Side-chain chemistry of a minibinder for a viral head-tail joining protein

The site on this viral head-tail joining protein poses a problem of mixed chemistry. Hydrophobic side chains from a helix and neighbouring strands lie among lysines, an arginine and a glutamate, so a binder must cover nonpolar surface without stranding the charges beside it. Every structure and outcome described here comes from a computational model, and none is an experimental measurement.

Target sequence: MSIFTDAQRKTTEKIQQYGGALRVVRTSPVDEVTGTGGVDTIVGSGKAIQTEYSTRAIDGDKIKVGDKRLLVEASVVLQEDDKVQFAGKIWTVKRIEELNLDGNTRIFAKVQVRA

Starting binder, 63 residues: MKMSSEEVREEIRRIQRAILLGKTGGLDDRVVELLKVVPDNPEVAELLRLWLFLIDAEYEKRR

A model of the two together, with the target as the first chain:
């Protein structure tokens, strides 16, 4: 087991131990002809630890008051503008920073979210 | 910019000192940023161990 694979496993264990459930929600496209679609589905799930941005980091532009930083386990695949259910709210993903030191092993992700 | 091994060891000692003094706020982010600039440095394993310790230290007392 590489040190990066070992770190991924141990970090996931910590996030699962301390974190809360996170669900990725996607709305299907609406077919204007048939009227089908427009249905929210959970397309991914896992755990995340909620942390805060420092007061110094909140600039009202890139990072706004109320934004949260999530430490998300590697098994969850996210994109900017995805919706996630976490801590009883629906959040929009604004930024994703992955820790991937060897190019092959995503250890975890730091994710900026906004309600 | 790449840090030398000596610069990395100095920073690790600084982080370890801060932990001993109970000043752990923001150190998890600092360790992650170091990991990004030193991925091929032999101290990477120590930094990963510090990262795991800092998660426990920050969140264990919340449980």
């Amino acid at each position: 087991m590489s040190i990066f694979t070992d770190a991924q496993r141990k970090t996931t264990e910590k996030i699962q131990q301390y974190g809360g459930a996170l669900r990725v929600v996607r709305t299907s496209p609406v077919d204007e002809v048939t009227g089908t679609g427009g249905v929210d589905t959970i397309v991914g799930s896992g755990k995340a630890i909620q942390t805060e941005y420092s007061t110094r980091a909140i600039d009202g532009d890139k990072i706004k008051v109320g934004d949260k930083r999530l430490l998300v386990e590697a098994s969850v695949v996210l994109q900017e503008d995805d919706k996630v259910q976490f801590a009883g709210k629906i959040w929009t993903v604004k930024r994703i920073e992955e820790l991937n030191l060897d190019g092959n092993t995503r250890i975890f992700a730091k994710v900026q979210v906004r309600a | 910019m790449k840090m030398s091994s000596e610069e990395v060891r100095e920073e690790i000692r600084r982080i370890q000192r801060a932990i001993l003094l109970g000043k752990t706020g923001g150190l998890d982010d600092r360790v992650v940023e170091l990991l990004k600039v030193v991925p091929d440095n032999p101290e990477v394993a120590e930094l990963l161990r510090l990262w795991l310790f800092l998660i426990d230290a920050e969140y264990e007392k919340r449980r």

Initially, the binder's second helix faces the target's strands, with Asp29 pairing with target Arg69 and Lys110. Its third helix runs along the target's helix from Ile3 to Tyr18. All mutations are in the binder, and each design is built on, and compared with, the running best, which is at first the starting sequence.

1. Mutating aspartate 29 to glutamate and leucine 35 to serine, both in the second helix, weakens predicted binding. The model cannot place this design reliably. Asp29 had formed salt bridges with target Arg69 and Lys110, while Leu35 lay against target Leu99 and Leu101. Glutamate may displace the charge, and serine offers little nonpolar cover.

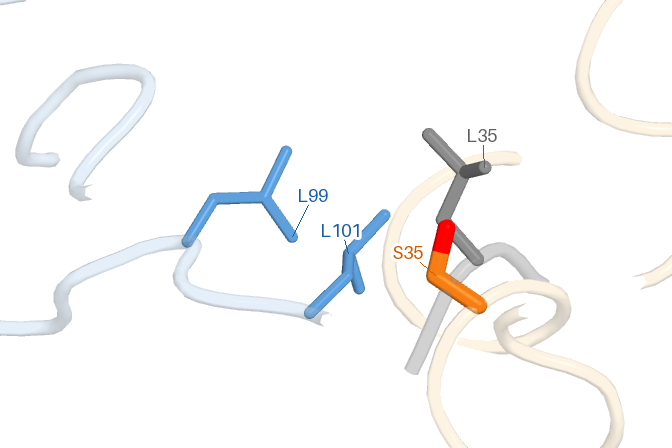
Leucine 35 to serine, overlaid on the earlier pose near target Leu99 and Leu101, with the old side chain gray, the new one orange and target residues blue. The close-ups each come from a single predicted structure, whose polar contacts are dashed; some don't hold up in repeat predictions, and the text doesn't count them.

2. With valine 44 to tyrosine in the third helix and glutamate 60 to aspartate in the terminal loop, the design underperforms in silico. Its position is uncertain. Val44 had rested on target Phe4, where a tyrosine may be too bulky, whereas Glu60 only grazed target Tyr18.

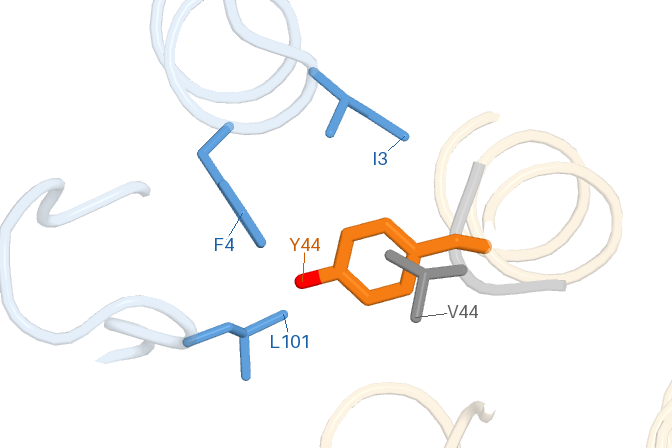
Valine 44 to tyrosine, near target Ile3, Phe4 and Leu101.

3. Asparagine 41 to leucine, glutamate 58 to histidine and glutamate 60 to glycine together increase predicted affinity, and are carried forward. In the third helix, Leu41 newly brushes target Ile3 and Phe4, a plausible setting for a nonpolar residue, while position 58 stays clear of the target. Gly60 still just reaches target Tyr18, and binder Glu33 loses its salt bridge to target Lys110. These contacts explain little of the gain.

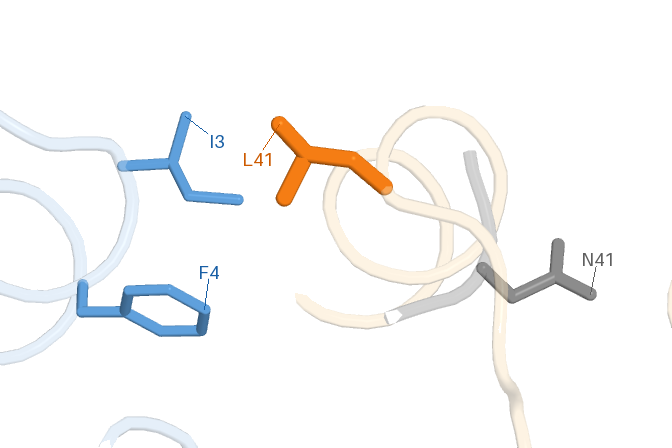
Asparagine 41 to leucine, near target Ile3 and Phe4.

4. The predicted effect of leucine 52 to glutamine, in the third helix, with arginine 63 to leucine, at the terminus, is negative. Leu52 had covered target Lys10, Thr11 and Lys14. Glutamine keeps Lys10 and hydrogen-bonds to Thr11, but binder Trp51 loses its own bond to that threonine, perhaps through competition. Leu63 also gives up the arginine's hydrogen bond to the backbone of target Tyr18.

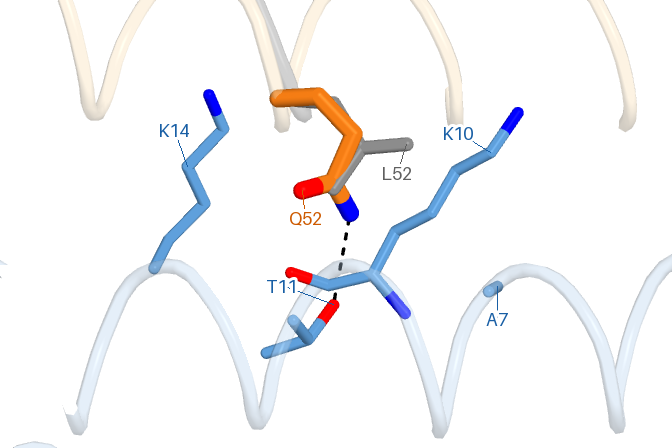
Leucine 52 to glutamine, near target Ala7, Lys10, Thr11 and Lys14.

5. Changing aspartate 28 to tyrosine and valine 32 to glutamate in the second helix makes the design far less likely to bind, by the model. No dependable arrangement emerges. Tyrosine cannot reproduce Asp28's salt bridge with target Arg69, and glutamate brings a charge to where valine met target Phe108, a potentially costly burial.

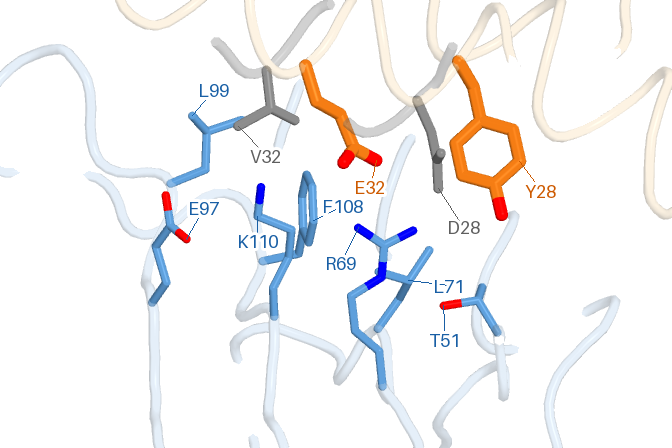
Valine 32 to glutamate and aspartate 28 to tyrosine, near target Arg69, Phe108 and Lys110.

6. Valine 32 to leucine and leucine 52 to methionine decrease predicted affinity. Leu32 still meets target Phe108, and Met52 retains target Lys10 and Lys14. However, neither position 52 nor binder Trp51 now engages target Thr11. Even exchanges among hydrophobic residues can apparently disturb the fit around this threonine.

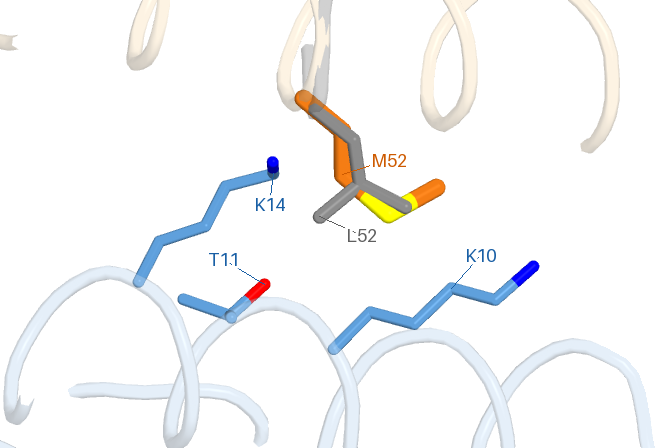
Leucine 52 to methionine, near target Lys10, Thr11 and Lys14.

7. The design with aspartate 28 to glutamate and valine 32 to threonine outperforms the running best in silico and replaces it. The longer Glu28 keeps the salt bridge to target Arg69 and adds a hydrogen bond to target Thr51. Threonine, shaped like valine, stays against target Phe108 while contacting and hydrogen-bonding to target Lys110, which seems suited to this border between ring and charge. Binder Tyr59 trades packing for a hydrogen bond at target Thr51, and binder Trp51 loses packing against target Thr11.

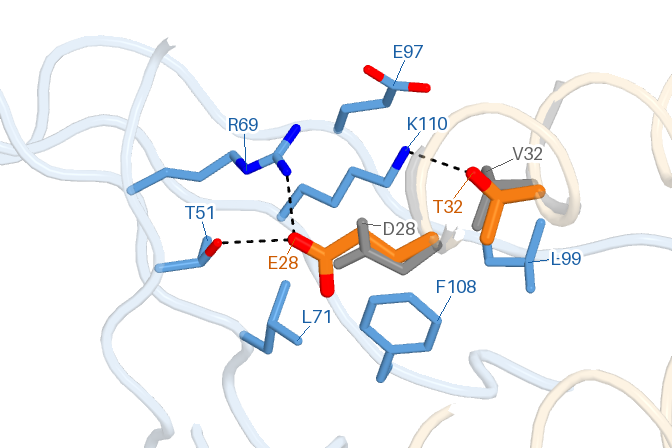
Valine 32 to threonine and aspartate 28 to glutamate, near target Thr51, Arg69, Phe108 and Lys110.

8. Leucine 35 to tryptophan and leucine 48 to tyrosine, one in each interface helix, make predicted binding much weaker. Trp35 adds target Leu99 to the existing Leu101 contact. Tyr48 leaves target Phe4, keeps Ala7, and reaches Ile3, Asp6 and Lys10, hydrogen-bonding to Asp6. Binder Leu41 also loses target Phe4. The added contacts evidently do not compensate, possibly because the hydroxyl draws the ring away from hydrophobic surface or the tryptophan crowds the interface.

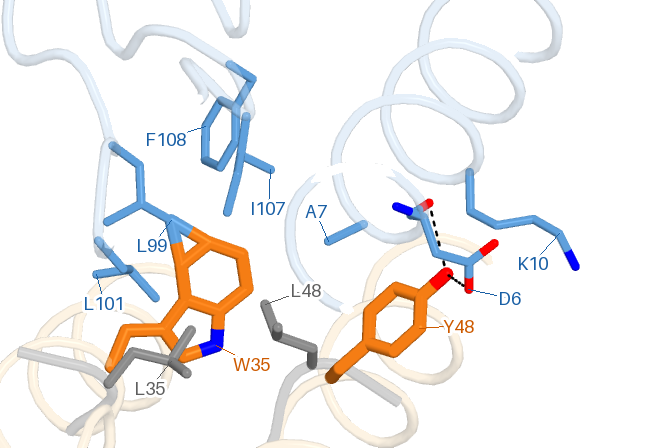
Leucine 48 to tyrosine and leucine 35 to tryptophan, near target Asp6, Ala7, Lys10, Leu99 and Leu101.

9. Predicted affinity falls sharply with glutamate 28 to glutamine and leucine 41 to tyrosine. The model settles on no clear binding mode. Glu28 had engaged target Thr51 and Arg69, and an amide cannot sustain the salt bridge. Tyrosine may also be too large for Leu41's place against target Ile3 and Phe4.

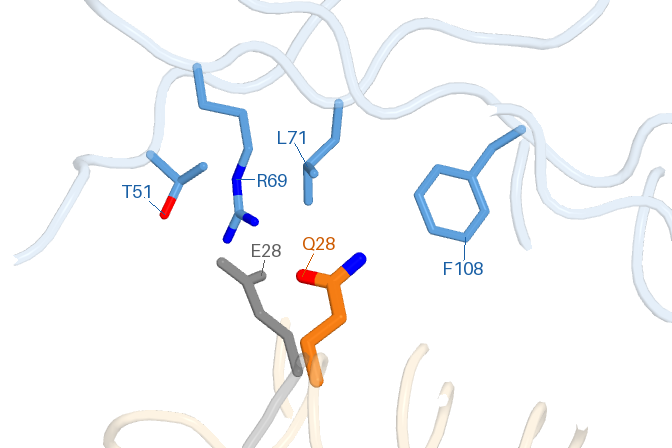
Glutamate 28 to glutamine, overlaid on the earlier pose near target Thr51 and Arg69.

10. Leucine 50 to isoleucine and isoleucine 55 to leucine, both in the third helix, have a positive predicted effect and are retained. Position 50 stays off the interface, and Leu55 keeps target Lys14 but releases Tyr18. Binder Val44, Trp51 and Leu52 gain packing against target Ile3, Thr11 and Lys14, respectively, while Glu28 and Tyr59 of the binder lose their hydrogen bonds to target Thr51. The helix may be settling more closely against its counterpart.

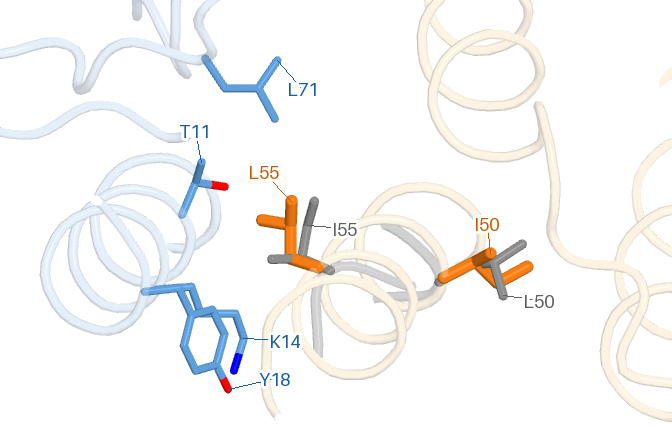
Isoleucine 55 to leucine and leucine 50 to isoleucine, near target Thr11, Lys14 and Tyr18.

11. Leucine 41 to lysine and tyrosine 59 to phenylalanine, at opposite ends of the third helix, cause the design to underperform badly in silico. Phe59 preserves the tyrosine's contacts with target Tyr18, Ile49, Thr51 and Leu71. Position 41 shifts from target Phe4 to Ile3, bringing charge to a nonpolar patch. Binder Val44 and Leu52 lose target Ile3 and Lys14, respectively, although binder Leu48 regains target Phe4 and the Glu33 salt bridge returns. Neither mutation can be singled out.

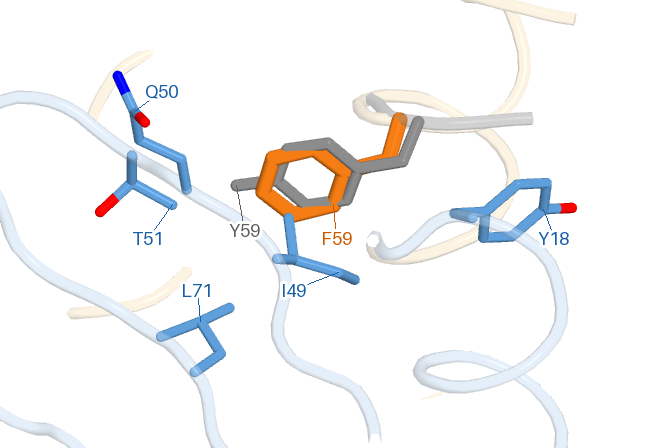
Tyrosine 59 to phenylalanine, near target Tyr18, Ile49, Thr51 and Leu71.

12. With methionine 1 to serine and leucine 48 to phenylalanine, predicted binding is stronger, and this design becomes the running best. Position 1 remains off the interface. Whereas Leu48 touched only target Ala7, Phe48 also reaches Phe4, Leu101 and Ile107, spanning the target's helix and the region beside it. A ring without a hydroxyl plausibly suits this hydrophobic hollow, though the mutations are not tested separately. Binder Ala45 gains target Ile3, binder Leu41 and Val44 relinquish target Phe4, and binder Leu52 leaves target Thr11.

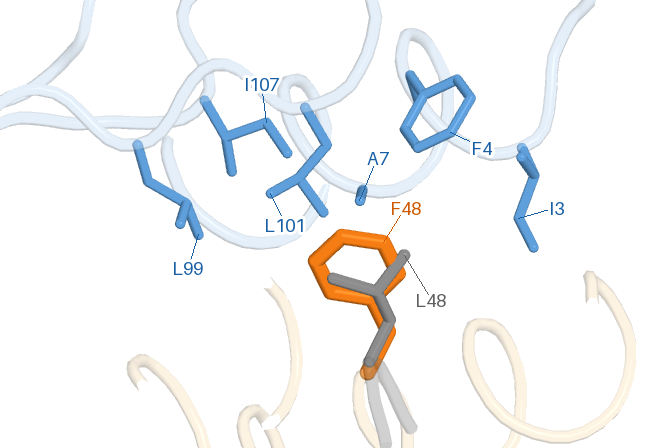
Leucine 48 to phenylalanine, near target Phe4, Ala7, Leu101 and Ile107.

13. Leucine 52 to isoleucine, aspartate 56 to glutamate and glycine 60 to histidine have a strongly negative predicted effect. Ile52 adds target Thr11 and Lys14 to its Lys10 contact, and position 60 remains marginal. In the third helix, Glu56 keeps the salt bridge to target Lys14 but loses packing against it, along with the hydrogen bond to target Tyr18. The shorter aspartate may be better placed to serve both partners. Binder Ala45 also loses target Ile3, while binder Leu55 gains target Thr11.

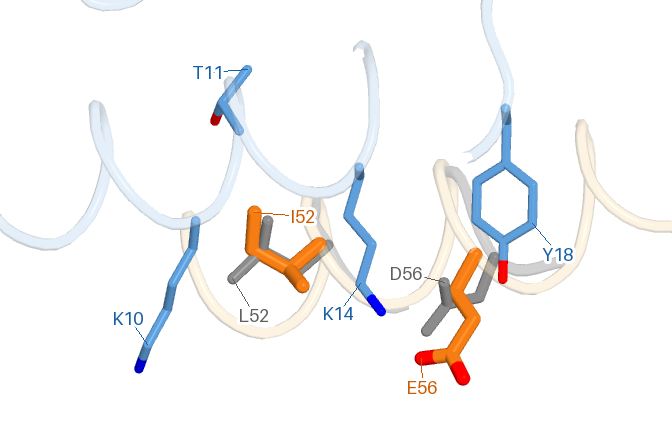
Aspartate 56 to glutamate and leucine 52 to isoleucine, near target Lys10, Thr11, Lys14 and Tyr18.

14. Combining aspartate 29 to glutamine, threonine 32 to methionine and phenylalanine 48 to arginine greatly decreases predicted affinity. The complex is not modelled with confidence. The mutations remove the charge paired with target Arg69 and Lys110, remove the hydroxyl bonded to Lys110, and put a cation where the ring met target Phe4 and Ile107. Any of these could contribute.

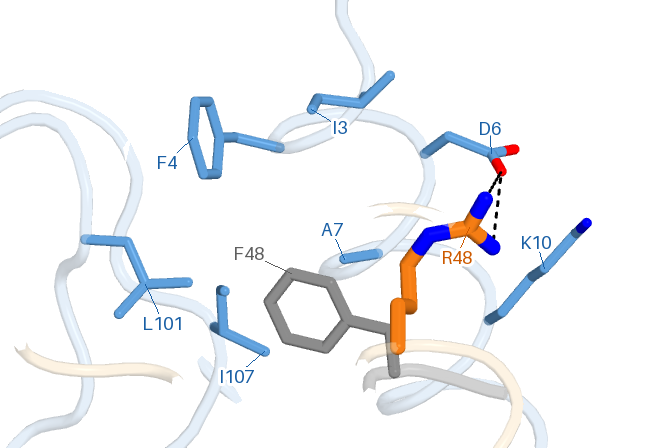
Phenylalanine 48 to arginine, near target Phe4, Ala7, Leu101 and Ile107.

15. By the model, binding is much less likely after glutamate 33 to arginine, tryptophan 51 to methionine and tyrosine 59 to phenylalanine. The binder's placement becomes doubtful. Arginine might relieve repulsion between the second helix and target Glu97, but methionine cannot replace Trp51, whose ring lies against target Thr11 and Phe108 and donates a hydrogen bond to Thr11. Position 59, previously against target Tyr18, Ile49 and Thr51, again loses its hydroxyl.

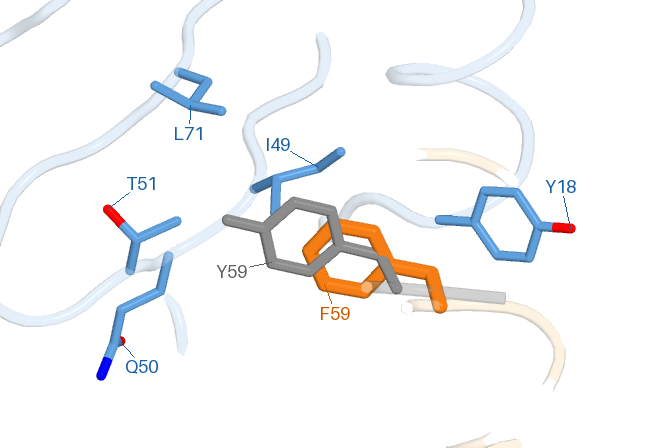
Tyrosine 59 to phenylalanine, near target Tyr18, Ile49 and Thr51.

16. Leucine 41 to phenylalanine, phenylalanine 48 to isoleucine and tryptophan 51 to aspartate, all in the third helix, weaken predicted binding markedly. No trustworthy pose results. Leu41 was by now peripheral, but the other mutations remove the rings covering target Phe4, Ile107 and Phe108, probably leaving empty space and a poorly solvated charge.

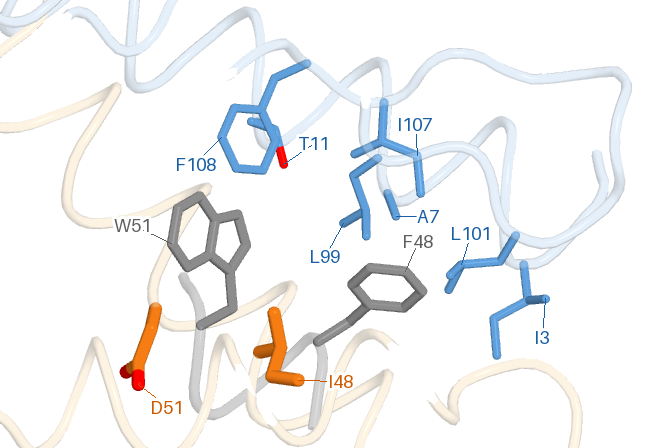
Phenylalanine 48 to isoleucine and tryptophan 51 to aspartate, overlaid on the earlier pose near target Ala7, Thr11, Ile107 and Phe108.

17. The design carrying threonine 32 to valine and tryptophan 51 to isoleucine underperforms by a wide margin in silico. The model cannot dock it convincingly. Both original residues combined contact with target Phe108 and a hydrogen bond, to target Lys110 and Thr11 respectively, which neither replacement can form. Valine is accommodated in earlier designs, so the lost tryptophan is the likelier cause, although this is not isolated.

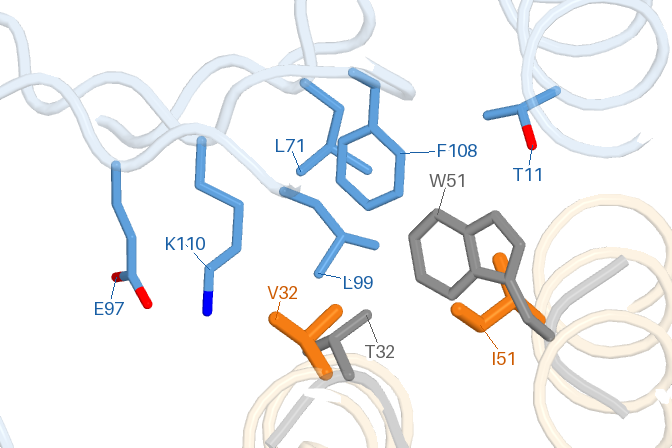
Threonine 32 to valine and tryptophan 51 to isoleucine, near target Thr11, Phe108 and Lys110.

18. For aspartate 56 to isoleucine and arginine 62 to isoleucine, the predicted effect is large and negative. The binding geometry is left unresolved. Arg62, in the terminal loop, only skimmed target Gln50, but Asp56 held a salt bridge with target Lys14 and a hydrogen bond with target Tyr18. Isoleucine could leave both polar groups without a partner.

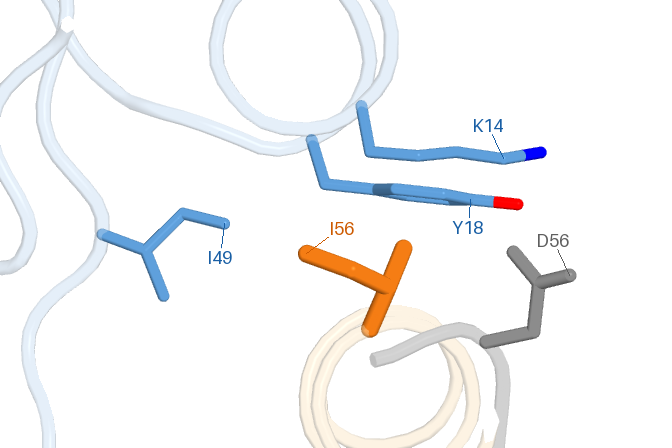
Aspartate 56 to isoleucine, near target Lys14, Tyr18 and Ile49.

The best design overall is design 12, which accumulates the mutations of designs 3, 7, 10 and 12. Its interface is modelled with confidence, and its predicted binding is far stronger than that of the starting binder.

Final sequence: SKMSSEEVREEIRRIQRAILLGKTGGLEDRVTELLKVVPDLPEVAELFRIWLFLLDAHYGKRR

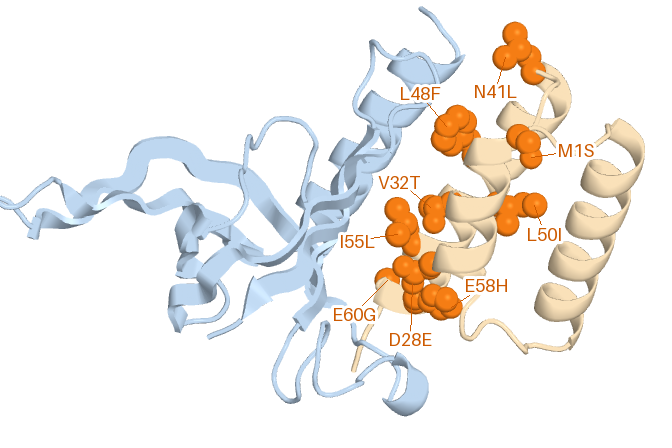
The final complex, with the target pale blue, the binder pale orange and side chains that differ from the start as orange spheres.

Because mutations arrive in groups, the preferences at individual positions are inferences. The predictions favor an aromatic centre on the binder's third helix: phenylalanine at 48 for target Phe4, Ala7, Leu101 and Ile107, and tryptophan at 51 for target Thr11 and Phe108. Around it, aliphatic residues at 35, 44, 45, 52 and 55 cover target Leu101, Ile3 and the stems of Lys10 and Lys14, while Tyr59 lies against target Tyr18, Ile49 and Thr51.

At the margins, the predictions favor short, well-matched polar groups on the binder: Asp29 for target Arg69 and Lys110, Thr32 for Phe108 and Lys110, and Asp56 for Lys14 and Tyr18. Binder Lys36 pairs with target Glu97, and an acid at 28 is preferred, although it makes no steady contact in the final model. They disfavor replacing the tryptophan, lengthening or neutralizing those aspartates, placing charge at 32, 41 or 48, and adding bulk at 35, 41 or 44. Additional contacts alone are no guarantee of stronger predicted binding.